The target is a DUF1652 domain-containing protein from Pseudomonas.

Target sequence: MYSKPELQRVLETAFLPSKCECVISANDSFSVKLTNAESGEIELYVTGMPLSDLSSSRSIAHLVLSLREQRDLMAKMELSMRRLA

Starting minibinder: MKKALKVFRKMVKNLAKIMRKKGFKVKVDPKAPNKTLLEAKKGDIEFELLLELVKKKKGKSFRLRPYLDNKSPLGSEKVSKSLEEIFKEFKENN

Every verdict on binding here comes from scoring the interface of a predicted structure, so structures and outcomes alike are computed, not measured.

## Round 1: p.Leu64Lys

Leu64, on the binder's fourth strand, rests against target Met74 and Met81. With lysine in its place, the design ranks about the same, and the starting sequence remains the parent. The lysine finds no steady partner on the target, which suggests that the leucine's packing counts for little in this pose.

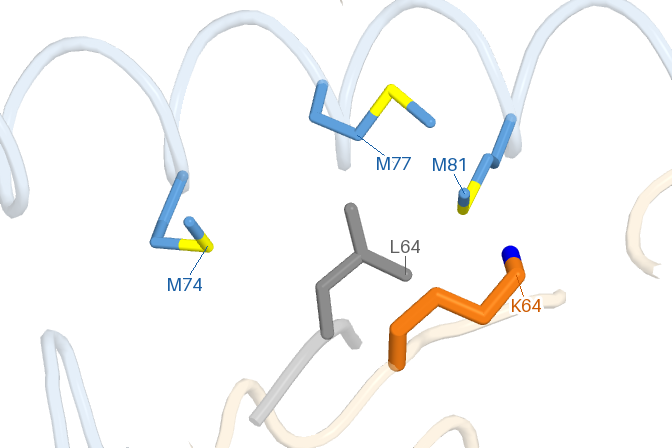
Close-up of p.Leu64Lys, with the old side chain in gray, the new one in orange, and target Met74, Met77 and Met81 in blue. Each close-up shows one of several predicted models, with close polar atoms joined by dashes; only those that persist from model to model count as bonds in the text.

## Round 2: p.Pro66Lys

On the same strand, lysine replaces Pro66, which touches target Met74. The prediction is essentially unchanged, and the parent stays. Lys66 keeps that contact, hydrogen-bonds to the methionine's backbone and forms a salt bridge with target Glu78. However, the pose shifts and other contacts disappear, perhaps cancelling the gains.

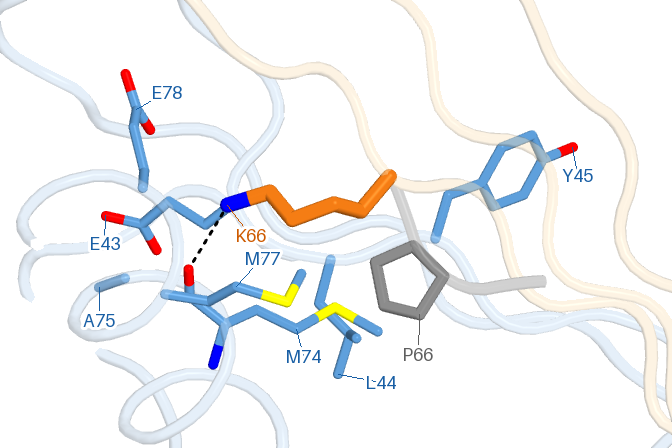
The p.Pro66Lys site, with target residues including Tyr45, Met74 and Glu78.

## Round 3: p.Phe90Asp

Phe90, in the binder's second helix, lies against target Met77 and Leu84. An aspartate here comes out roughly level with the parent and is not kept. It hydrogen-bonds to target Ser80, while binder Met11 picks up target Met77, possibly covering for the missing ring.

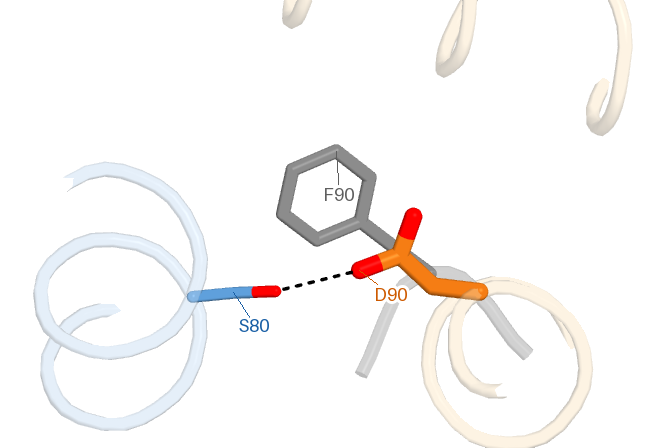
A view of p.Phe90Asp near target Ser80, with the old binder laid onto the new pose.

## Round 4: p.Leu68Ile

Leu68, on the binder's fourth strand, only grazes target Tyr45, Val46 and Gln70. Changed to isoleucine, it gives a design that ranks better and becomes the parent.

In a shifted pose, Ile68 packs against target Val46 and makes backbone-to-backbone hydrogen bonds with Tyr45 and Thr47 on either side. This is how β-strands pair. Isoleucine branches at its β-carbon and favors an extended backbone, which may help the two strands line up.

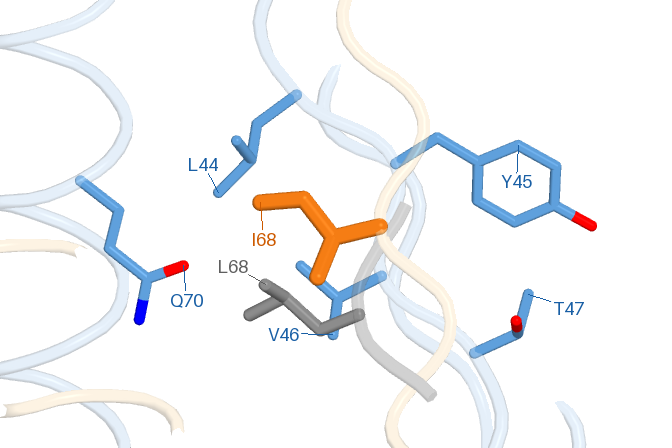
Close-up of p.Leu68Ile with target Leu44, Tyr45, Val46, Thr47 and Gln70.

## Round 5: p.Asn70Arg

Further along, binder Asn70 pairs its backbone with target Thr47, and both touches and hydrogen-bonds to target Gly48. With arginine here, the design is predicted to bind far worse, so the parent stands. Arg70 lies against target Met49, but both hydrogen bonds are gone and the pose moves. The compact asparagine probably fits this end of the pairing in a way that a long side chain cannot.

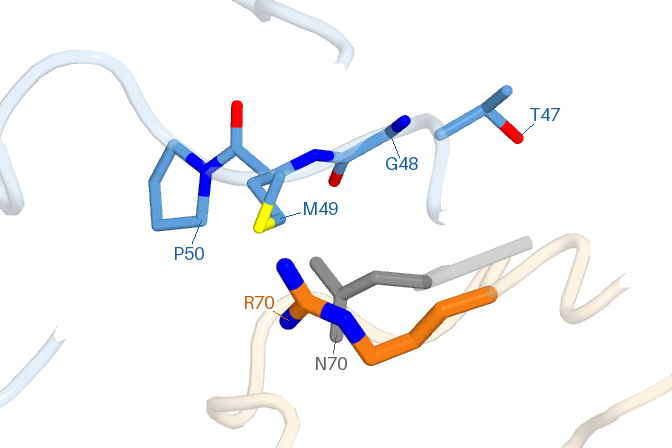
The p.Asn70Arg mutation beside target Thr47, Gly48, Met49 and Pro50.

## Round 6: p.Glu84Ile

In the binder's second helix, Glu84 hydrogen-bonds to target Ser66 and leans on target Glu69 and Leu73. Swapping it for isoleucine puts the design far ahead in the prediction, and the mutation is carried forward.

Ile84 nestles against Ser66, Glu69, Gln70 and Leu73 of the target helix. The likely benefit is twofold: a negative charge next to target Glu69 is removed, and target Leu73 gets a hydrophobic neighbor. Elsewhere, binder Leu51 now reaches target Met74.

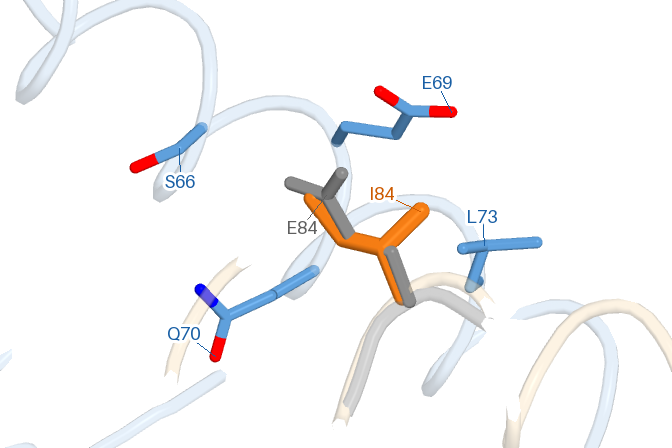
Target Ser66, Glu69, Gln70 and Leu73 around the binder's p.Glu84Ile.

## Round 7: p.Phe62Lys

Phe62, on the binder's fourth strand, contacts target Met81, Arg82 and Ala85, with a backbone hydrogen bond to the arginine. A lysine here is less likely to bind, by the model, and is set aside. Lys62 merely brushes target Glu78 and Arg82, and the hydrogen bond is lost. A positive charge near that arginine may be the trouble.

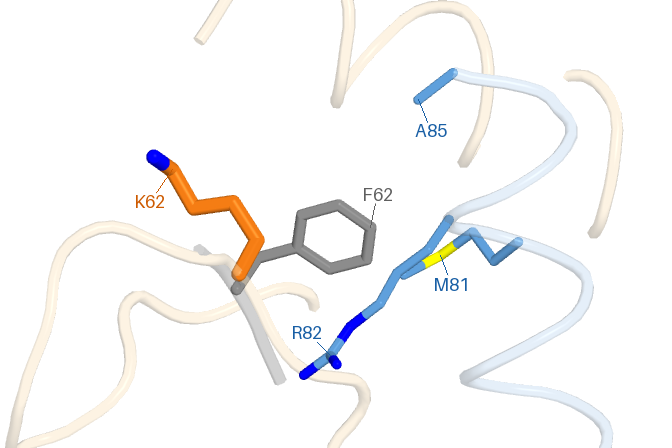
Close-up of p.Phe62Lys with target Met81, Arg82 and Ala85.

## Round 8: p.Asn70Trp

Binder Asn70, the partner of target Thr47 and Gly48, now becomes tryptophan. The variant ranks far worse than the parent and is dropped.

Trp70 keeps the backbone bond to target Thr47 and packs against target Val46, Met49 and Leu63. Yet the bond to target Gly48 goes, and binder Ile68 loses a hydrogen bond to target Thr47. Added bulk seems a poor substitute for the asparagine's polar fit.

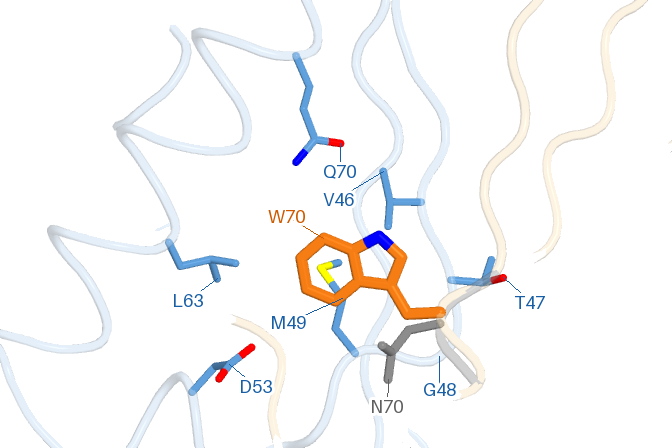
The p.Asn70Trp site, with target residues including Val46, Thr47, Gly48, Met49 and Leu63.

## Round 9: p.Leu51Lys

Leu51, on the binder's third strand, touches target Met74. Lysine at this position comes out far behind in the prediction, leaving the parent in place. The model cannot place this binder reliably, so there are no new contacts to read. One plausible cause is the cost of burying a charge in a hydrophobic spot.

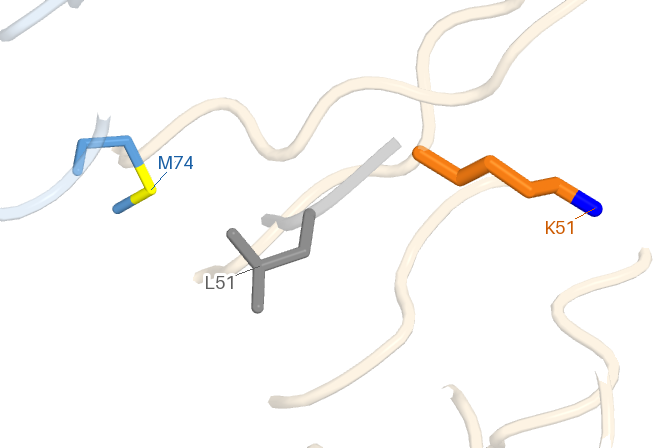
The p.Leu51Lys variant laid onto the parent's pose, next to target Met74.

## Round 10: p.Phe8Met

In the binder's first helix, Phe8 sits against target Met81. Replacing it with methionine makes the design far less likely to bind, by the model, and the parent is retained. Met8 has no steady target contact, and binder Leu51 and Phe62 lose touch with target Met74 and Met81, respectively. The rigid ring may brace this packing better than a flexible chain does.

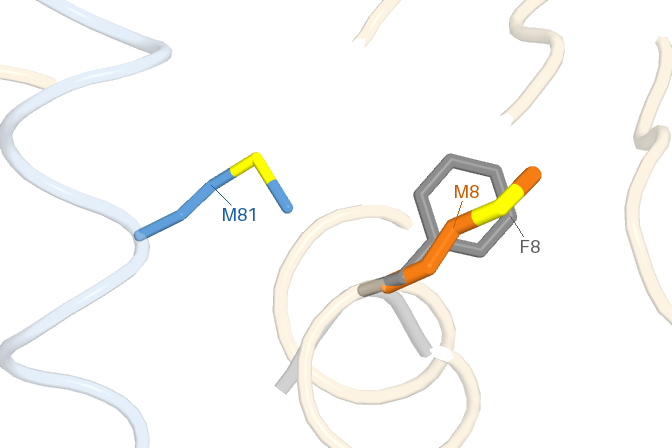
A view of p.Phe8Met beside target Met81.

## Round 11: p.Phe8Trp

Tryptophan is next to replace binder Phe8 opposite target Met81. This design ranks worse and is not kept. Trp8 still reaches that methionine, but binder Leu51 again parts from target Met74. A larger ring apparently does some of phenylalanine's job while disturbing the surrounding fit.

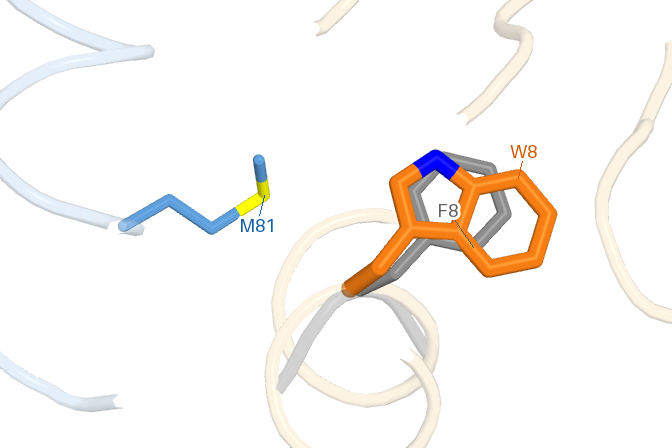
Target Met81 and the binder's p.Phe8Trp.

## Round 12: p.Tyr67Arg

Tyr67, on the binder's fourth strand, packs against target Tyr45. The arginine variant is predicted to bind far worse, so tyrosine stays. Arg67 touches the same target residue, and the local contacts alone don't explain the drop. An aromatic partner may hold the strand in a better position, since binder Leu51 and Phe62 each lose a contact without it.

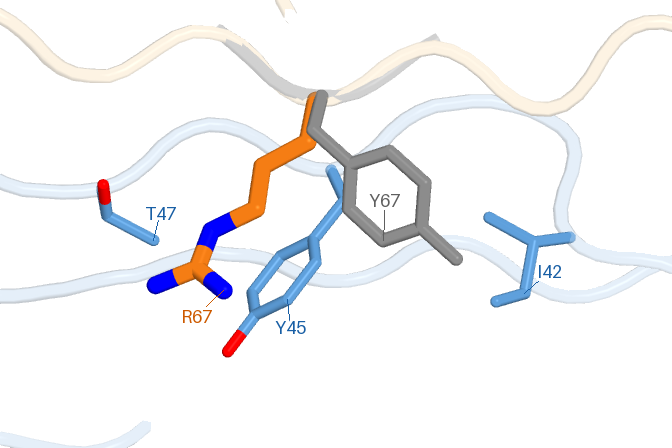
Close-up of p.Tyr67Arg with target Ile42, Tyr45 and Thr47.

## Round 13: p.Phe62Asp

Aspartate now replaces binder Phe62, the neighbor of target Met81, Arg82 and Ala85. The ranking hardly moves, and the parent is unchanged. Asp62 gives up the ring's packing but keeps the backbone hydrogen bond to target Arg82. Set beside the lysine result, this suggests that the bond, or a compatible charge, matters more than the ring.

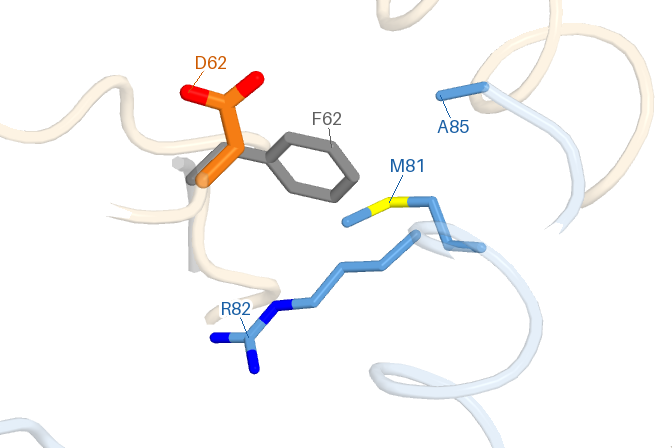
The p.Phe62Asp mutation near target Met81, Arg82 and Ala85.

## Round 14: p.Pro66Leu

In the current parent, Pro66 touches target Glu43, Leu44 and Met74 and pairs its backbone with target Tyr45. Leucine here falls far behind in the prediction and is discarded.

Of those contacts, Leu66 keeps only target Met74. Proline's constrained shape probably suits the strand pairing. Lysine may have been tolerated in round 2 because that parent had no such pairing to lose.

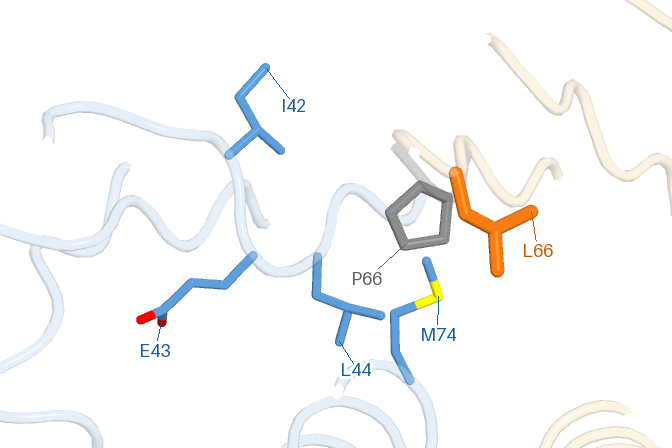
Target Ile42, Glu43, Leu44 and Met74 around the binder's p.Pro66Leu.

## Round 15: p.Leu83Ser

Leu83, in the binder's second helix, makes only glancing contact with target Gln70. With serine there, the design ranks far worse, and the parent holds. Ser83 gains a hydrogen bond to that glutamine, but binder Leu51 and Leu64 both come away from target Met74. The leucine may work indirectly, supporting the binder's own hydrophobic core.

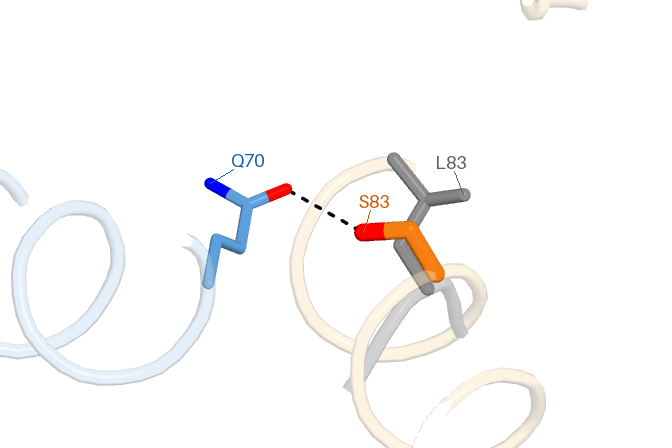
Close-up of p.Leu83Ser with target Gln70.

## Round 16: p.Lys91Leu

Lys91, on the same helix, lies against target Lys76, bringing two positive charges together. With leucine instead, the design is predicted to bind better and becomes the parent. Leu91 still touches target Lys76 and also reaches target Met77. As in round 6, the gain probably comes from trading repulsion for hydrophobic packing.

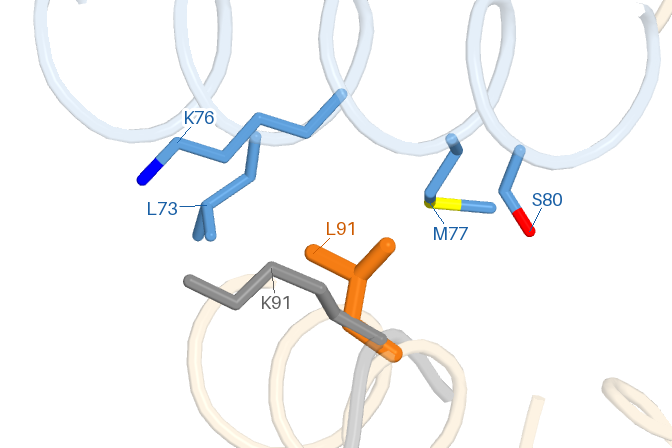
The p.Lys91Leu site, with target Leu73, Lys76, Met77 and Ser80.

## What the predictions favor

The best design overall carries p.Leu68Ile, p.Glu84Ile and p.Lys91Leu. It ranks far better than the start, and its interface is predicted with confidence.

Final sequence: MKKALKVFRKMVKNLAKIMRKKGFKVKVDPKAPNKTLLEAKKGDIEFELLLELVKKKKGKSFRLRPYIDNKSPLGSEKVSKSLIEIFKEFLENN

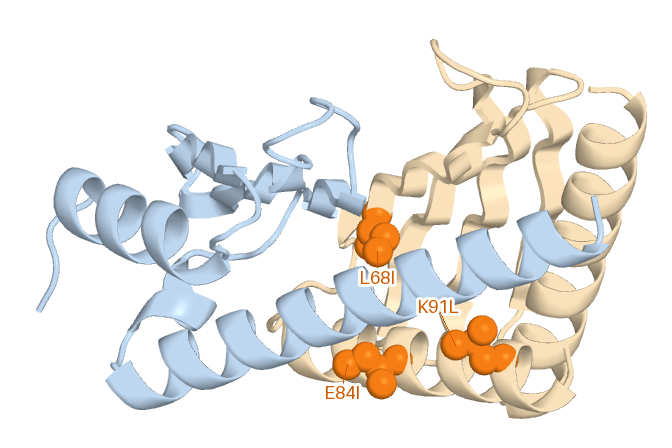
The whole final complex, with the target in pale blue, the binder in pale orange, and side chains that differ from the start as orange spheres.

The predictions favor a binder strand that pairs with the target from Tyr45 to Thr47. That strand does best with proline at 66, an aromatic tyrosine at 67, a β-branched isoleucine at 68 and a compact, polar asparagine at 70.

They also favor hydrophobic cover for Leu73, Met74, Met77 and Met81 on the target helix. Binder Phe8, Leu51, Ile84 and Leu91 help provide it, with Leu83 probably supporting from behind. Binder position 62 accepts phenylalanine or aspartate, while the tolerance at 64 and 90 was tested only in the starting design.

By the model, a binder should avoid like charges facing target Glu69 and Lys76, and lysine at its own positions 51 and 62. It should also avoid leucine at 66, arginine at 67, bulk at 70, a small polar residue at 83, and a floppier or larger substitute for Phe8.